# Designing an antibody Fv against a Burkholderiales zinc finger CCCH-type TRM13 domain-containing protein

Target sequence: MKGKVNCLFAGGPQGDEALTLAAIHCREQLSLEQDLWIKAGAGGAATVVKGRRPERADWLSYTTAVYEKTRRDREGRLVYEFQRLETVQRCSHVLEAKGRLCKHPALSGQSYCRQHSPTDEKYHY

Starting Fv, numbered sequentially along each chain: VH: QVQLKQSGAELVRPGASVKLSCKASGYTSKGQYINWLKKRPGQGLEWIARINTDSGNTYYNENFKDKATLTAEKSSSNVYMQLSSLTSEDSAVYFCARQDSDKKTIEIGTFLVWGTGTTVTVSS VL: DIVMTQSQKFMSTSGGDRVSITCKTSQNIWIFVAWFQQKPGQSPKLLIYSASNRYTGVSDRFTGSGSGTEFIFTISYAQSEDLADYFCHQLKNYPYTFGAGTKLELK

This is the structural model for those sequences.
Amino acid sequence: MKGKVNCLFAGGPQGDEALTLAAIHCREQLSLEQDLWIKAGAGGAATVVKGRRPERADWLSYTTAVYEKTRRDREGRLVYEFQRLETVQRCSHVLEAKGRLCKHPALSGQSYCRQHSPTDEKYHY
Amino acid sequence: QVQLKQSGAELVRPGASVKLSCKASGYTSKGQYINWLKKRPGQGLEWIARINTDSGNTYYNENFKDKATLTAEKSSSNVYMQLSSLTSEDSAVYFCARQDSDKKTIEIGTFLVWGTGTTVTVSS
Amino acid sequence: DIVMTQSQKFMSTSGGDRVSITCKTSQNIWIFVAWFQQKPGQSPKLLIYSASNRYTGVSDRFTGSGSGTEFIFTISYAQSEDLADYFCHQLKNYPYTFGAGTKLELK
């Protein structure tokens, strides 16, 4: 039980869900994946799918709910308040040998995952 | 069957306070988000705040945090909104609306069940 | 705050025609839009969620489309029971915001 924090995710799609997290994971902002994503369809058509996104799916994007840390409530739970929904896009890198997109999500606000990000920061070492 | 019953119309003077009520008719033992919304003619609805009926947790639109105070009477499923320091700008129809707190899909975050509204008239 | 704009405050129908109502947003909200119908003296009723999905029991005469910053609500052929206010609502960000509404009237 040490190093665990009882959290309450107030508002939004979590609907006052209580979760216990390791203290090192209790960041100022948390993003929680929702059961809403876009599947690539035949001929480039896209379909909105409700439900858990499968690991191996041909997904294009998924939704997260962003929560921000506030105060502890009267029961001592760390309260995270809902702020907004966001969309996470799939990494745009094409795996040349396979002719398909990388399976990882792109970094927030970017087109690529960490592995396939352009090497633009190397000179800052 | 859950229905939202709102208190009757209010005629009040500037500077006064008023307390509006919203009660779910029928049984509900699990938490719900009850939201309060303001409607003036020619304008869109304005979201005031929400409260979880089980926990009493509140969240206010910044524009209303000094105007509105939400409380819940958990055992009776009553929710109240007090409006303070009333001015003519507070004359409106006030709705309560239920937003389920169940962990599901995006459509659950919308307002599915509404009260019929309470008219508040602030006369000078 | 995300501003939801319905440029037409009134629309007229002769009955049986196609009616389209536009909602523009000040920010990209992807598909996080719902459409409501409110008849005189009644509470609002959800018709469309997630921009294009009809809620349970809603007639297939009602459709929604669009994404990003422009959303369209369409009645395929208007009937007398469709005379009402129609408004859009964004679910992306607190504070939740609403369009001012479009009143559908008989010509």

All structures and binding effects here are computed estimates, untested by experiment.

## Trial 1

In light-chain CDR3, L91 grazes target L85, while Y94 packs against target F82 and hydrogen-bonds backbone to backbone with target Q83. Do L91V and Y94F together improve or worsen predicted binding?

Result: They worsen it greatly, and the starting design remains the parent. No reliable pose emerges, so contacts cannot show which mutation is responsible.

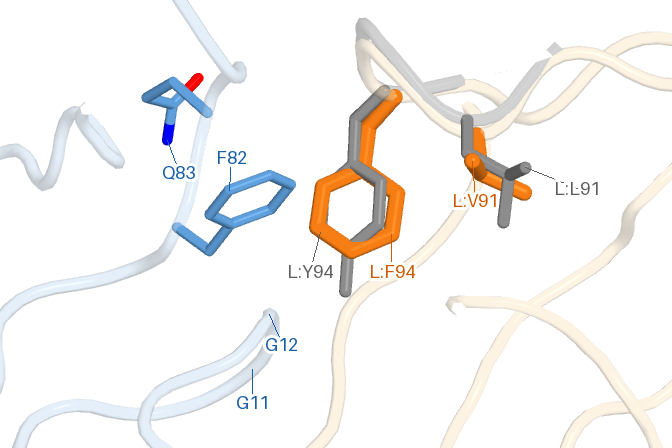
Light-chain L91V and Y94F overlaid on the parent's pose near target F82 and Q83, with old side chains gray, new ones orange and target residues blue. These views use one predicted model apiece and draw its polar contacts as dashes; only those that persist from model to model count as bonds in the text.

## Trial 2

In heavy-chain CDR2, R50 forms a salt bridge with target E81, and Y59 rests against that same glutamate. Would you expect R50K with Y59L to loosen the Fv's hold?

Result: Yes, the predicted hold is far looser, and the parent stays. The pose is uncertain. Lysine keeps the charge, so arginine's reach or the tyrosine ring may matter.

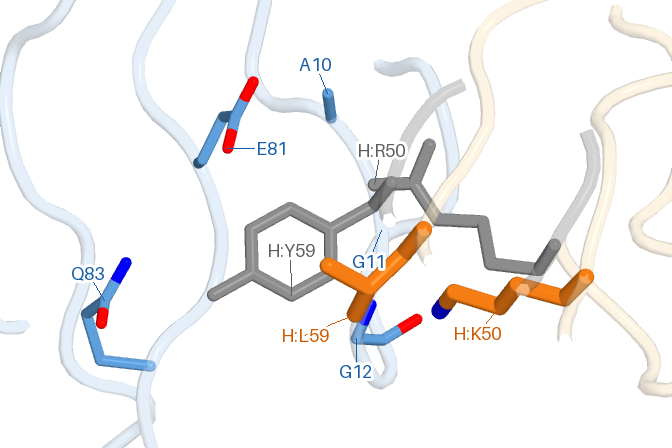
Heavy-chain R50K and Y59L near target E81 and Q83.

## Trial 3

Light-chain N93 brushes target Q83 and R84, next to light-chain Y94 on target F82. How is modeled binding affected by N93D with Y94N?

Result: Very negatively, and both are dropped. The model finds no dependable pose. Losing the aromatic ring may outweigh any attraction between aspartate and target R84.

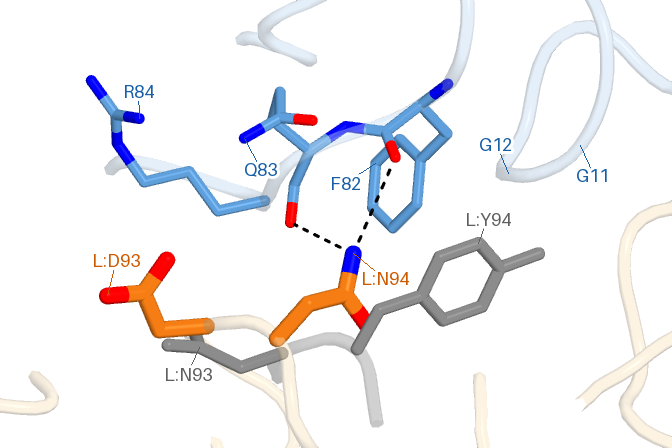
Light-chain N93D and Y94N near target F82, Q83 and R84.

## Trial 4

Light-chain F32, in CDR1, lies against target T63 and L85, and light-chain L91 just reaches the same leucine. Judge the variant with F32M and L91T: does predicted binding drop?

Result: Yes, steeply, so the parent stands. The variant cannot be placed with confidence. A flexible methionine and a small, polar threonine may enclose target L85 poorly.

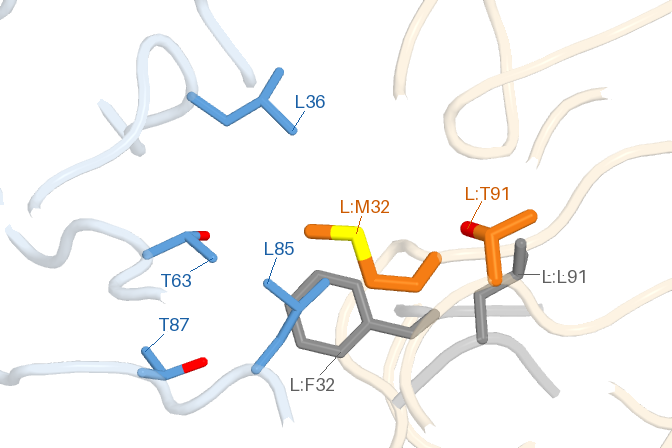
Light-chain F32M and L91T near target T63, L85 and T87.

## Trial 5

Heavy-chain N52, in CDR2, touches and hydrogen-bonds to target D16, while heavy-chain D102, in CDR3, skims target P13. Do N52E and D102Q compromise recognition?

Result: Yes, predicted recognition suffers, and neither is kept. Heavy-chain Q102 still only skims the proline, but E52 loses the hydrogen bond and sets a negative charge beside target D16. Repulsion is the likely cause.

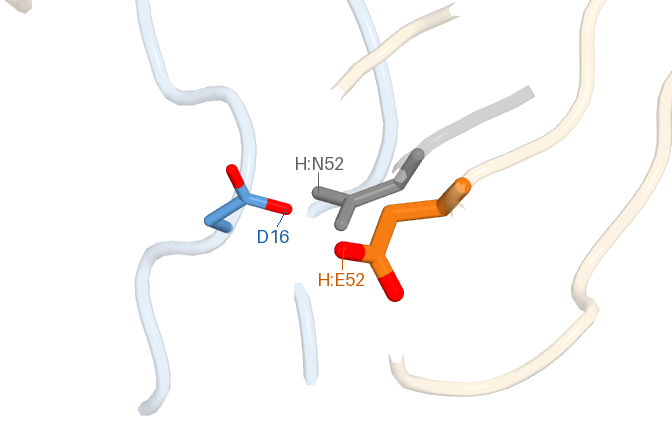
Heavy-chain N52E beside target D16.

## Trial 6

Light-chain L91 makes slight contact with target L85, and light-chain Y94 meets target F82 and Q83. If you tried L91K with Y94F, what outcome would you anticipate?

Result: A large predicted decline, leaving the parent unchanged. Again no trustworthy pose appears. Y94F is shared with trial 1, which casts suspicion on losing the hydroxyl, but both trials also replace the leucine.

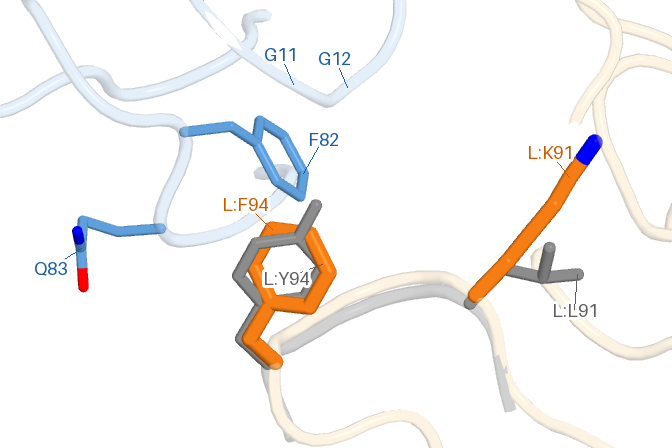
Light-chain L91K and Y94F overlaid on the parent's pose near target F82 and Q83.

## Trial 7

Heavy-chain S101, in CDR3, lightly touches target Q14 and G15. Light-chain I31, in CDR1, packs against target V48. Can you tell whether S101A with I31F helps or hurts?

Result: Predicted binding improves, and this variant becomes the parent. Light-chain F31 spans target L36, I38 and V48, while heavy-chain A101 only grazes target G12, P13 and G15. Fuller coverage of a hydrophobic patch plausibly explains the gain, though neither mutation is tested alone.

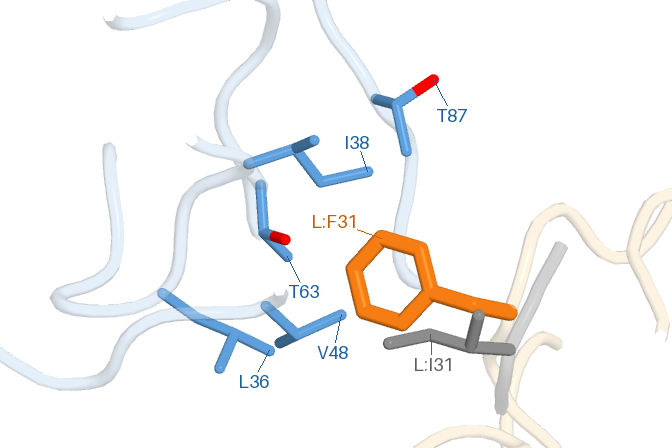
Light-chain I31F near target L36, I38 and V48.

## Trial 8

In the parent's heavy-chain CDR3, T105 brushes target K50 and E107 lies against target L36. Would you expect T105D with E107D to weaken the grip?

Result: No, the modeled grip tightens, and both carry forward. Heavy-chain D107 packs against target K50 and forms a salt bridge with it, while D105 has no consistent contact. Light-chain K92 also regains a hydrogen bond to the backbone of target L85. The shorter acid may be better placed to meet the lysine.

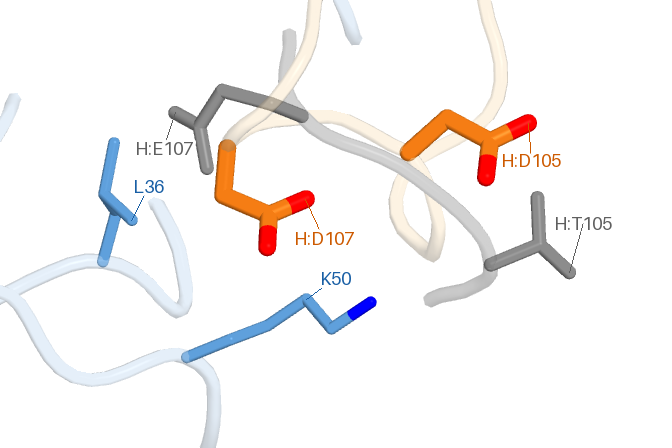
Heavy-chain T105D and E107D near target L36 and K50.

## Trial 9

Heavy-chain N57, in CDR2, hydrogen-bonds to target D16. Light-chain W30, in CDR1, covers target T87 and Q89 and hydrogen-bonds to the threonine. What do N57V and W30S do to predicted binding?

Result: They weaken it, and both are discarded. Heavy-chain V57 makes no lasting contact, light-chain S30 scarcely reaches target T87, and heavy-chain Y33 loses its hold on target D16. Valine's side chain cannot donate a hydrogen bond and serine offers little surface, so both probably contribute.

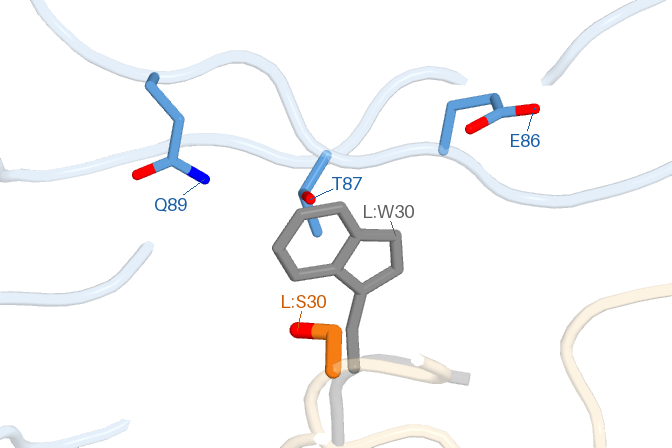
Light-chain W30S near target T87 and Q89.

## Trial 10

Heavy-chain S55, in CDR2, hydrogen-bonds to target D16, and heavy-chain Y59 leans on target E81. Judge S55N with Y59W: does computed binding fall?

Result: Yes, sharply, so the parent is retained. Heavy-chain N55 keeps the bond, but W59 has no stable contact. Light-chain F32 picks up target E86, yet hydrogen bonds vanish between heavy-chain N57 and target D16, light-chain K92 and target L85, and light-chain Y94 and target Q83. The added bulk may unsettle the wider interface.

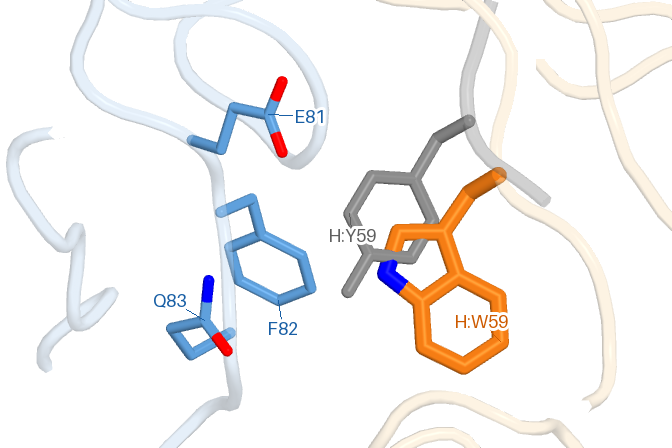
Heavy-chain Y59W near target E81, F82 and Q83.

## Trial 11

Heavy-chain G109, in CDR3, has no regular target contact. Light-chain F32 packs against target T63, L85 and T87. Do G109F and F32Y compromise recognition?

Result: No, predicted recognition improves, giving a new parent. Heavy-chain F109 settles on target G12 and P13. Light-chain Y32 still packs against target T63 and L85 and now hydrogen-bonds to target T63 and T87. Heavy-chain Y33 gains bonds to the backbone of target G12 and G15, although heavy-chain N52 loses its bond to target D16. Both the new ring and the new hydroxyl plausibly help.

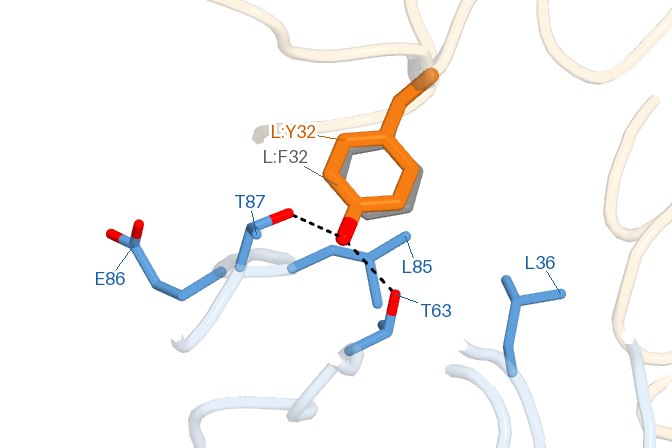
Light-chain F32Y near target T63, L85 and T87.

## Trial 12

Light-chain N93 now rests on target R84, and light-chain Y94 still engages target F82 and Q83. What would you anticipate from N93L with Y94G?

Result: A severe decline in predicted binding, so neither is adopted. There is no credible pose to inspect. Glycine removes the ring and may make the loop too flexible to pair with the target strand.

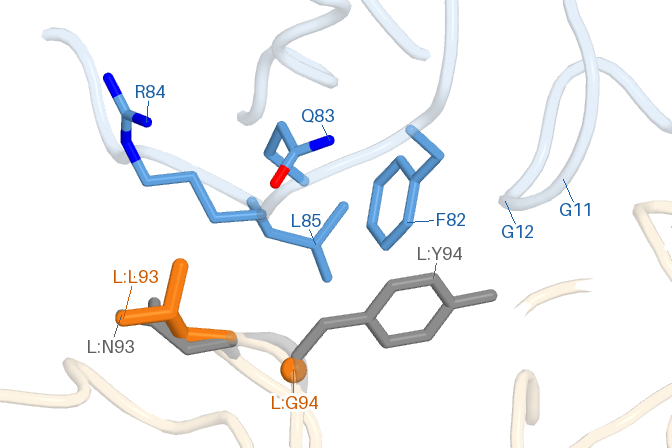
Light-chain N93L and Y94G overlaid on the parent's pose near target F82, Q83 and R84.

## Trial 13

Heavy-chain Y59 contacts target E81. Light-chain Y32 packs against target T63 and L85 and hydrogen-bonds to target T63 and T87. Do Y59F and Y32R improve or worsen modeled binding?

Result: They worsen it markedly, and the parent stays. Heavy-chain F59 keeps its contact. Light-chain R32 keeps the hydrogen bonds but stops packing against target T63, and light-chain K92 loses a bond to the backbone of target L85. These modest changes do not fully explain the drop, though a charge beside the leucine may be costly.

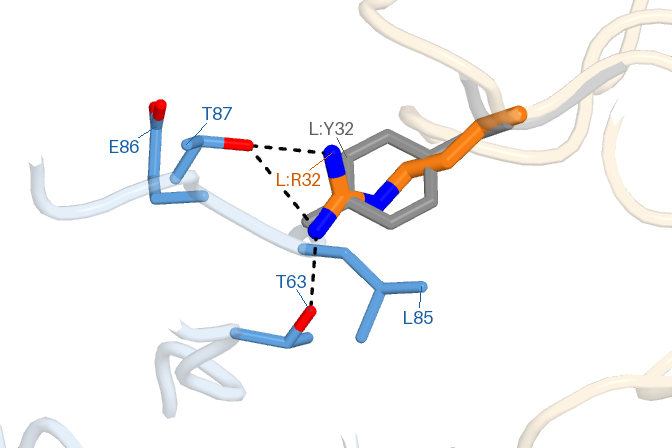
Light-chain Y32R near target T63, L85 and T87.

## Trial 14

Heavy-chain Y33, in CDR1, packs against target G11 and G15 and hydrogen-bonds to the backbone of target G11, G12, G15 and D16, and to the D16 side chain. Light-chain F31 covers target L36, I38 and V48. Would you expect Y33F with F31I to loosen the hold?

Result: Yes, the predicted hold loosens greatly, and both are rejected. Heavy-chain F33 merely packs against target A10 and G11, and light-chain I31 misses target I38. The pose shifts: heavy-chain N52, S55 and N57 leave target D16, with N57 moving to target E81 and heavy-chain F109 reaching target F82. The missing hydroxyl probably unanchors this region, though the smaller light-chain residue may contribute.

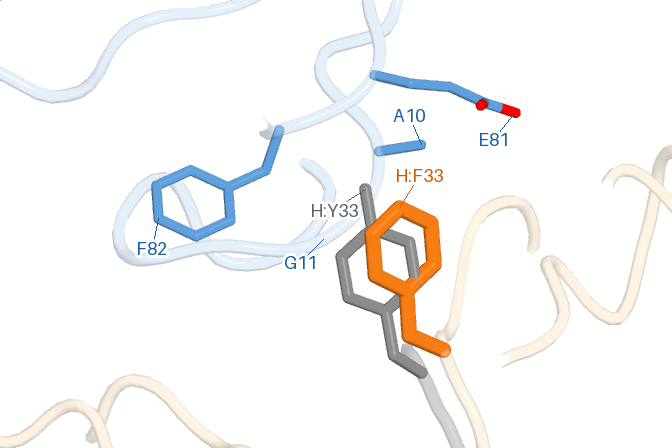
Heavy-chain Y33F near target A10, G11, E81 and F82, with the parent overlaid on the new pose.

## What the predictions favor

The best design comes from trial 11 and carries heavy-chain S101A, T105D, E107D and G109F with light-chain I31F and F32Y. It is predicted to bind far better than the start, with a confidently modeled interface.

Final sequence: VH: QVQLKQSGAELVRPGASVKLSCKASGYTSKGQYINWLKKRPGQGLEWIARINTDSGNTYYNENFKDKATLTAEKSSSNVYMQLSSLTSEDSAVYFCARQDADKKDIDIFTFLVWGTGTTVTVSS VL: DIVMTQSQKFMSTSGGDRVSITCKTSQNIWFYVAWFQQKPGQSPKLLIYSASNRYTGVSDRFTGSGSGTEFIFTISYAQSEDLADYFCHQLKNYPYTFGAGTKLELK

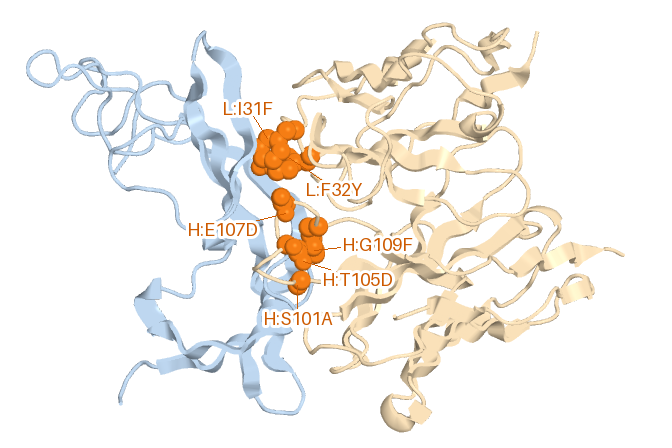
The final complex, with the target pale blue, the Fv pale orange and side chains that differ from the start as orange spheres.

Because mutations come in pairs, individual preferences are inferences. On the heavy chain, the predictions favor Y33 and small, neutral hydrogen-bond donors at 52, 55 and 57 around target G11 to D16. They also favor F109 and a small A101 against target P13, and R50 with Y59 at target E81. Aspartates at heavy-chain 105 and 107 both form salt bridges with target K50 in the final model.

On the light chain, the predictions favor aromatic CDR1 residues: W30 over target T87 and Q89, F31 on the hydrophobic patch of target L36, I38 and V48, and Y32 bridging target T63 and T87. Light-chain 91 to 94 are best left intact, with K92 and Y94 pairing with the target backbone at L85 and Q83.

The models argue against placing an acid beside target D16, removing the hydroxyl of heavy-chain Y33, replacing heavy-chain Y59, or trading the light-chain aromatic rings for small or flexible side chains.